The target is a hydrogenase maturation protease from Cytophagales, possibly a single domain of the full protein. Its binding site spreads over helices and loops, combining a hydrophobic, aromatic-rich patch with more polar and charged surfaces.

Target sequence: MNTLKTNKTLMIGIGNYGRSDDALGWKFIDTFVSHDDLFDFEYRYQLQIEDADLISQYDHVIFVDASREQYRNGFSFHVCEPSPSSSFTTHELKPEMVLWLTWDLFGKKPKAHTMAISGKQWKLQHGLSRKAQENFNKAVTYFIAYINKLEHVPVS

The starting design was a helical minibinder of 87 residues: MLKLLKKLDEDEAEEIFEEIVELIKEFQEFFKEQNKIMRFEHKVLRELLEKNGEDDGELLEEFEEFPEEQFELRFSLFLLYFELRKR

Modelled complex:
Amino acid sequence: MNTLKTNKTLMIGIGNYGRSDDALGWKFIDTFVSHDDLFDFEYRYQLQIEDADLISQYDHVIFVDASREQYRNGFSFHVCEPSPSSSFTTHELKPEMVLWLTWDLFGKKPKAHTMAISGKQWKLQHGLSRKAQENFNKAVTYFIAYINKLEHVPVS
Amino acid sequence: MLKLLKKLDEDEAEEIFEEIVELIKEFQEFFKEQNKIMRFEHKVLRELLEKNGEDDGELLEEFEEFPEEQFELRFSLFLLYFELRKR
Repeated sequence: MNTLKTNKTLMIGIGNYGRSDDALGWKFIDTFVSHDDLFDFEYRYQLQIEDADLISQYDHVIFVDASREQYRNGFSFHVCEPSPSSSFTTHELKPEMVLWLTWDLFGKKPKAHTMAISGKQWKLQHGLSRKAQENFNKAVTYFIAYINKLEHVPVS
Repeated sequence: MLKLLKKLDEDEAEEIFEEIVELIKEFQEFFKEQNKIMRFEHKVLRELLEKNGEDDGELLEEFEEFPEEQFELRFSLFLLYFELRKR
């Protein structure tokens, strides 16, 4: 009982549903919204400085975003560490920068992961490219197994 | 902006730090309810777009609504915080 209330993970889908494969993050969140006993969900076009406040309220956060990087299996699920230093030429707040702000400003260091899903198309258009759909399916399959481990205790 | 930051004394820098902290908290509180409404509206828009099965320019344009000034402001506040922290 108490474990379920204190173990919620924040999932933040980043992107734009109207821009082809940039919808990957939002579509990933949509796929898992029925797991609201494990997760709280947020959608963002981009991360913002006030997300550091929101994130500070959780023990664990998962960022889900499309990536221009072409991962071997179509996605990467990896630890996200706080880091303030990044190229500032893009004028974008990256997950590592927001985590750093959460830590430096609020004294909180949530465990964090990024689910990065490889995409190829970014134009104003509905729907994922064929490749992005394949990568998405692989990421979803992986994450279902991940969820089973989280609910874990050996009943599964 | 960096030239102006170098002119600040320690008391001025601390006051700006505290204002940035207050702004971050105010942004979170102000947008908390708006984010709930936006999520519901976007859920409906996403469902309509999926049902049509084709590109609907007007529906797609609803997802382009994004105030660049707001994101630039927030990024600038992060840079200000980061530069002041380095002092």

Every structure and binding effect described here was computed, not measured. Each step altered the reference, meaning the best design so far, and was compared with it.

The first step was F75L, which was predicted to be highly detrimental to binding. In the binder's third helix, F75 had rested against target residues F88, H91, E92 and L93. Leucine reached only F88 and L93, suggesting that a smaller hydrophobic group could not cover this loop as the ring did. The starting design remained the reference.

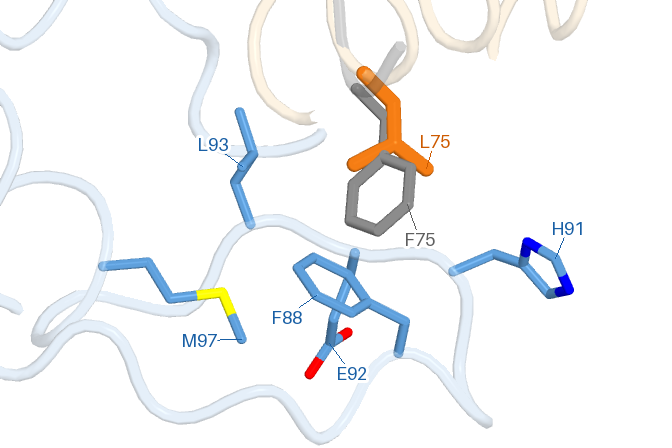
F75L beside target F88, H91, E92 and L93, with the old side chain gray, the new one orange and target residues blue. Only one of the repeated predictions is pictured each time, with dashes for its possible hydrogen bonds; only those that persist from model to model count as bonds in the text.

With R46H in place, predicted binding fell. From the binder's second helix, arginine had formed a salt bridge with target D30 and lain against Y17, W26 and Y43. Histidine, shorter and mostly uncharged, kept only Y17, so both reach and charge may have mattered. The change was dropped.

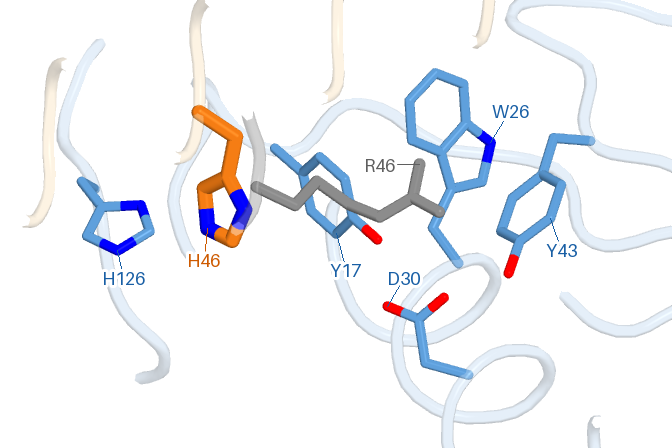
R46H with target Y17, W26, D30 and Y43.

Following V21R, E54N and G57M, the target was expected to be bound less well than by the reference. Binder R21 touched target L105, as valine had. The other two positions, previously without steady partners, gained some: N54 hydrogen-bonded to the backbone of target H126, and M57 met target L124 and Q125. A charge beside hydrophobic L105 may have outweighed these gains, but the step could not separate the changes, and the set was discarded.

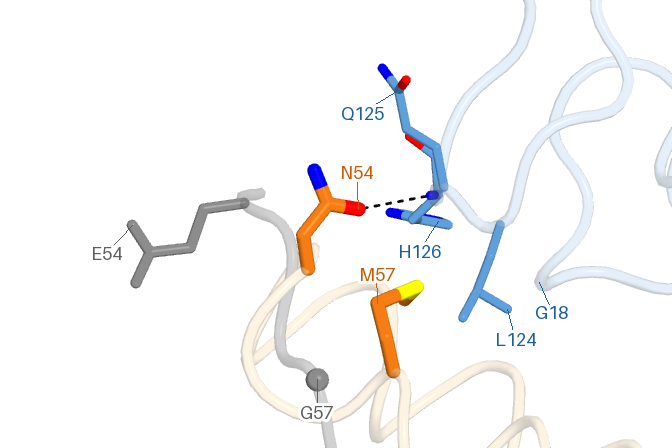
G57M and E54N near target L124, Q125 and H126.

Within the binder, R46L, L49T and F63M together decreased the modelled affinity. L46 lost the salt bridge to target D30, and T49 kept target H126 but lost Y17. Binder F63 had sat against target Y17, G18 and W26, with a backbone hydrogen bond to N16, whereas methionine made only glancing contacts. All three loosened the hold around target Y17, a plausible shared cause, and none was kept.

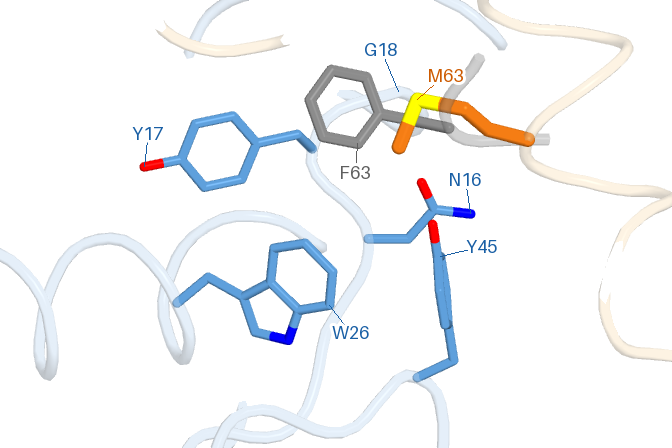
F63M among target N16, Y17, G18, W26 and Y45.

Carrying Q28I, L60Q and P67L, the design was predicted to be a stronger binder than the reference. Position 28, in the second helix, exchanged target D53 and L54 for I49, E50 and F106, giving isoleucine largely hydrophobic company. In the third helix, Q60 traded some of leucine's packing for a hydrogen bond to target N16. L67 reached target Y45, where proline had had no steady partner, and removing proline may also have steadied the helix. No single change could be credited, and all three entered the new reference.

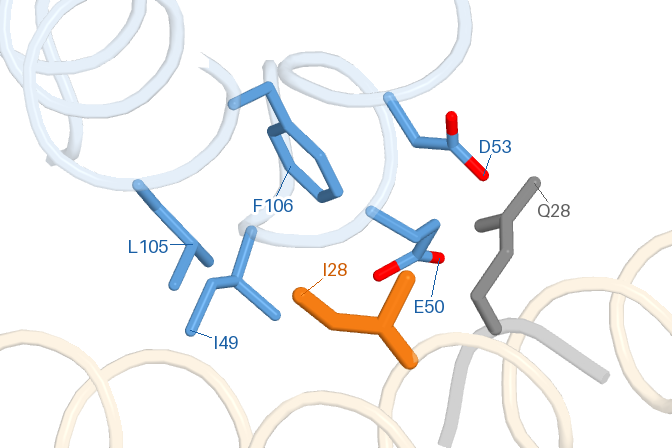
Q28I near target I49, E50, D53 and F106, with the old binder laid onto the new pose.

The takeaway for H42Y, E61Y and F78T was that predicted binding deteriorated sharply. Binder H42 had touched target W26, E61 had touched target L124, and F78 had nestled among target F88, L93, M97, W100 and L101. The variant could not be placed reliably on the target, so its contacts were unknown. Putting a small polar threonine in that hydrophobic patch was a likely problem, though unproven. The reference stood.

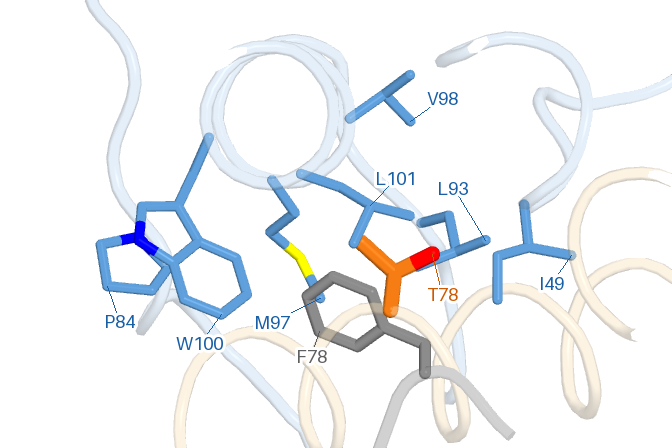
F78T near target L93, M97, W100 and L101, with the variant laid onto the earlier design's pose.

For binding to the target, F78D alone was computed to be strongly detrimental. Aspartate contacted target I49 and L93 but gave up F88, M97, W100 and L101. Burying a carboxylate among nonpolar groups is costly, and this result, like the one involving threonine, pointed to a need for hydrophobic bulk. Phenylalanine stayed.

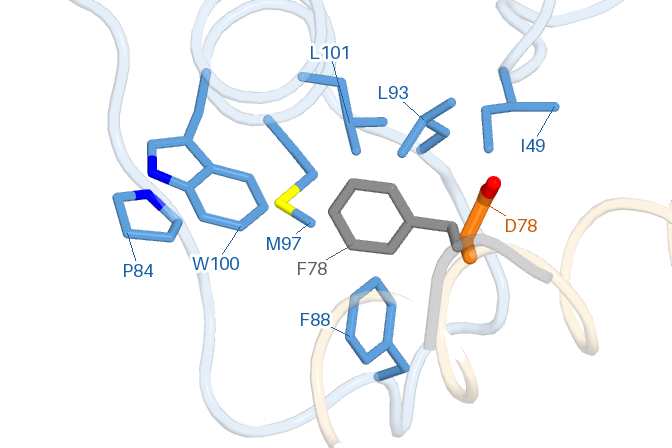
F78D with target I49, F88, L93, M97, W100 and L101.

With E50D and G57M in place, predicted binding rose. The shorter acid at binder position 50 preserved the hydrogen bond to target Y17 and added one to H126. Glycine at 57 had merely grazed target L124, while methionine lay along L124, Q125 and H126. Either change could have improved the fit to this loop, and methionine also favors helices more than glycine does. Both were carried forward.

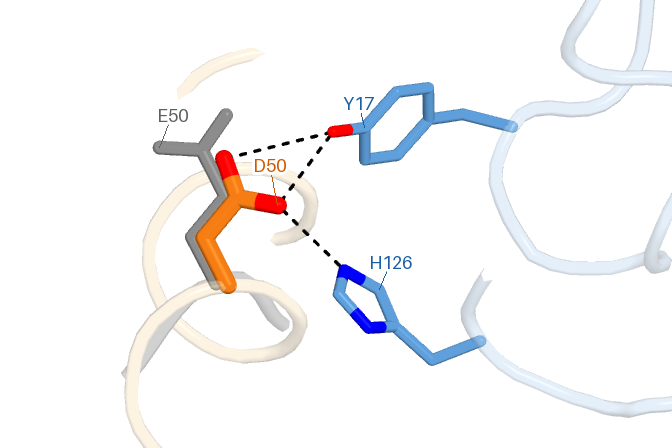
E50D beside target Y17 and H126.

Following L49P, the target was expected to be held more weakly than by the reference. Leucine had only brushed target Y17, G18 and H126, and proline still brushed H126. Nearby, however, binder D50 lost its hydrogen bond to target Y17, and binder M57 lost target H126. Proline probably disturbed the second helix and displaced its neighbors, and it was not retained.

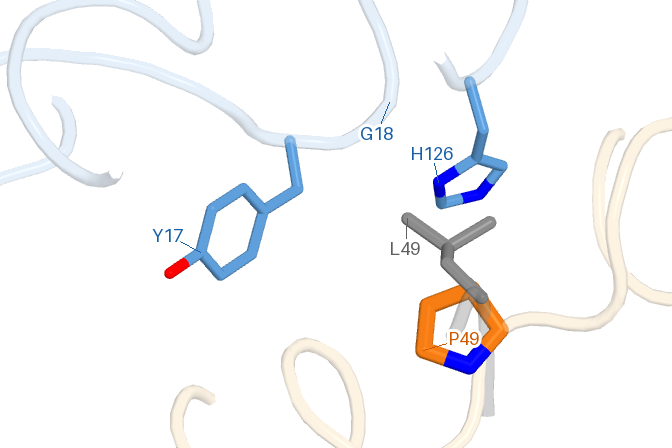
L49P near target Y17, G18 and H126.

Within the binder, the F66K change left the computed affinity about the same. Neither side chain had a steady target partner at this third-helix position, which may explain why such different chemistry was tolerated. Binder M57 slipped away from target Q125 and H126 without evident cost. The reference kept F66.

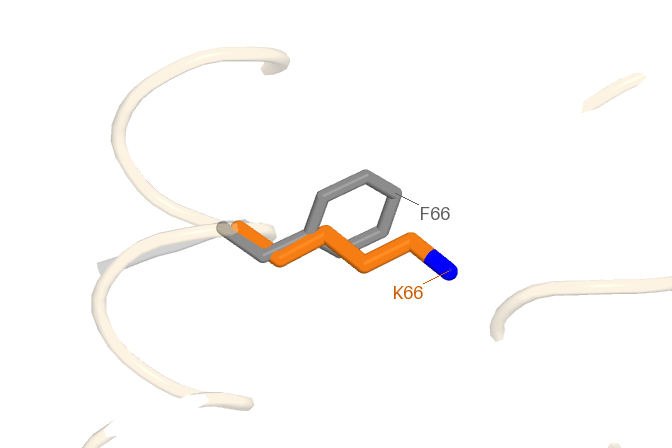
F66K, with no target residue close enough to be drawn.

Carrying F75M and F82I, the design was modelled as a weaker binder than the reference. Of target F88, H91, E92 and L93, position 75 retained only L93. Position 82 kept target W100 but lost P84 and F88. Both replacements were hydrophobic, so, as with F75L, the broad aromatic surface seemed to be what was missing. The pair was set aside.

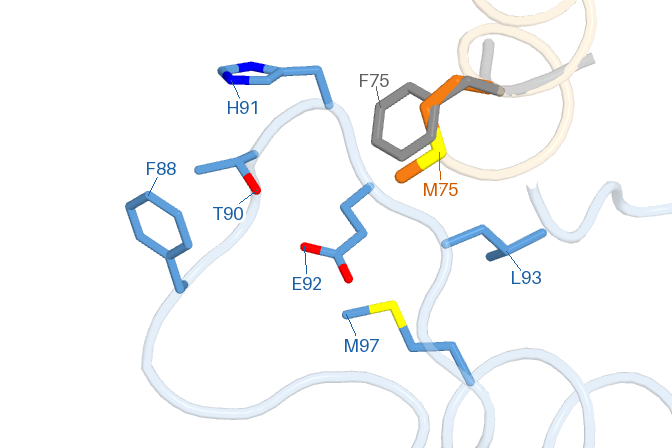
F75M beside target F88, H91, E92 and L93.

For R39L, E64P and L67I, the takeaway was a large deterioration in predicted binding. L39 gave up arginine's salt bridge to target D51. P64 lost both a salt bridge to target R19 and a hydrogen bond to N16, while placing proline inside the third helix. I67 still met target Y45, making the first two changes the likelier causes. All three were dropped.

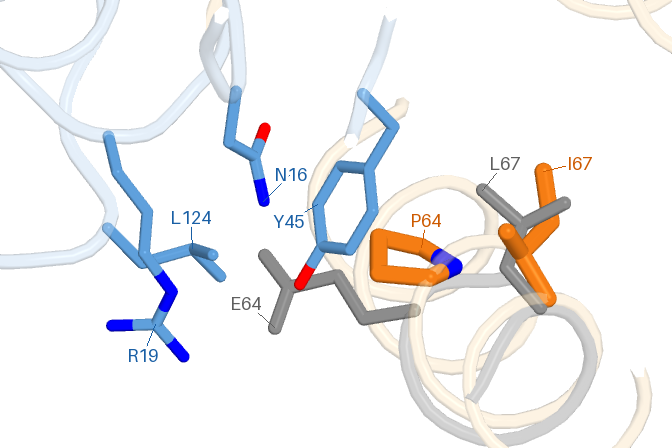
E64P and L67I with target N16, R19 and Y45.

On its own, E54N was predicted to be beneficial for binding. Glutamate had only skimmed target L124, Q125 and H126, whereas asparagine hydrogen-bonded to the H126 backbone. With no other contacts altered, that bond was the likely source of the gain, and N54 joined the reference. The same change had been part of the unsuccessful set containing V21R, a reminder that a group's result need not apply to each member.

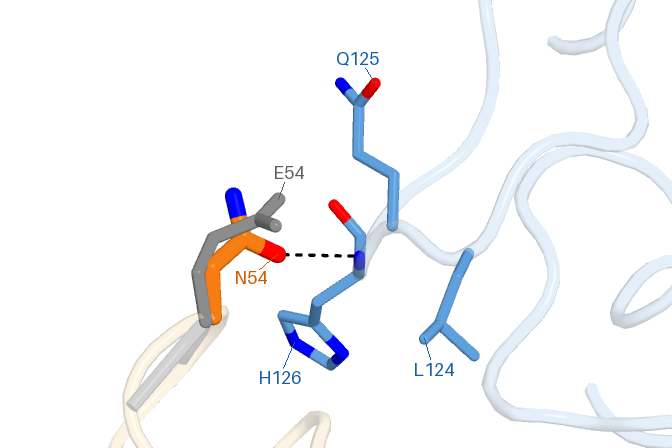
E54N beside target L124, Q125 and H126.

With N35D, E61L and K86Q in place, predicted binding stayed roughly level. Binder D35 replaced a hydrogen bond to target E50 with a close approach of like charges, L61 touched target L124 more lightly than glutamate had, and position 86 remained without a steady partner. Gains elsewhere, including a hydrogen bond from binder E68 to target Q46, may have offset the repulsion. The reference was unchanged.

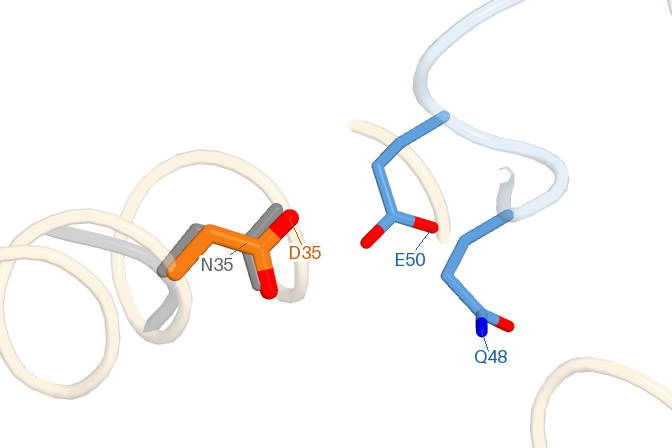
N35D near target Q48 and E50.

Following F31Y and E68D, the target was expected to be bound less tightly than by the reference. Binder F31 had leaned on target I49 and E50, but tyrosine kept only E50, perhaps because its hydroxyl suited the nonpolar I49 poorly. D68 preserved the hydrogen bond to target Y45. These modest differences did not settle which change was responsible, and neither was kept.

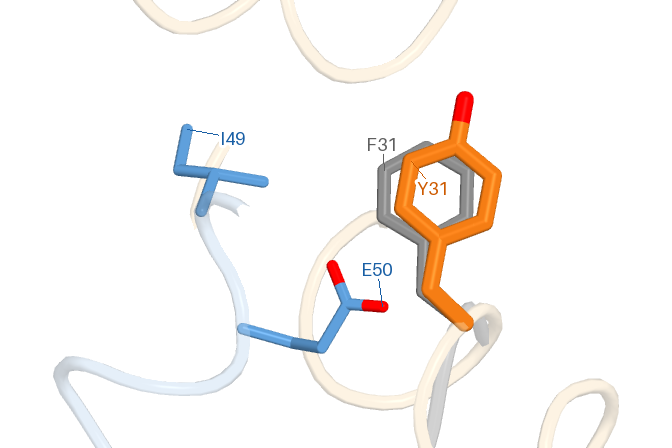
F31Y beside target I49 and E50.

Within the binder, F75L and Y81H greatly decreased the predicted affinity. L75 held target H91 but lost F88. H81 retained tyrosine's contacts with target W100 and L101 and its hydrogen bond to D104, but no longer reached L105. Because F75L alone had already been very costly in the starting design, histidine's share of the loss was uncertain. Both changes were rejected.

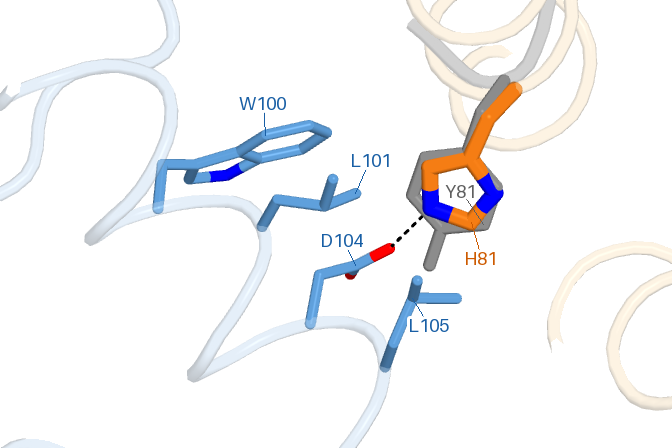
Y81H with target W100, L101, D104 and L105.

The best design overall was the reference established by E54N, carrying Q28I, E50D, E54N, G57M, L60Q and P67L. It was predicted to bind far better than the starting design, with a confidently modelled interface.

Final sequence: MLKLLKKLDEDEAEEIFEEIVELIKEFIEFFKEQNKIMRFEHKVLRELLDKNGNDDMELQEEFEEFLEEQFELRFSLFLLYFELRKR

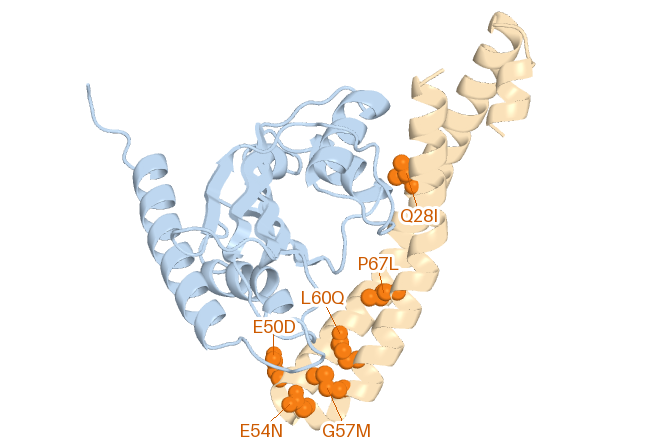
The final complex, with the target pale blue, the binder pale orange and side chains that differ from the start shown as orange spheres.

Against this target, the predictions favored large aromatic side chains on the binder's third helix, facing the patch around target F88, L93 and W100. The evidence was clearest for F75 and F78, while Y81 and F82 were changed only in combination. They also favored a long, positive R46 reaching target D30 and, less certainly, the salt bridges from binder R39 to target D51 and from binder E64 to target R19.

The predicted gains came from outside that aromatic core. They involved a neutral amide at binder position 54 bonding to the backbone of target H126, the pairing of a short acid at 50 with methionine at 57, and the combination of hydrophobic I28 and L67 with hydrogen-bonding Q60. Positions without steady contacts, such as 66 and 86, appeared tolerant. The predictions disfavored smaller or polar replacements for the core phenylalanines, a buried charge at 78, the removal of established salt bridges, and new prolines in the helices facing the target.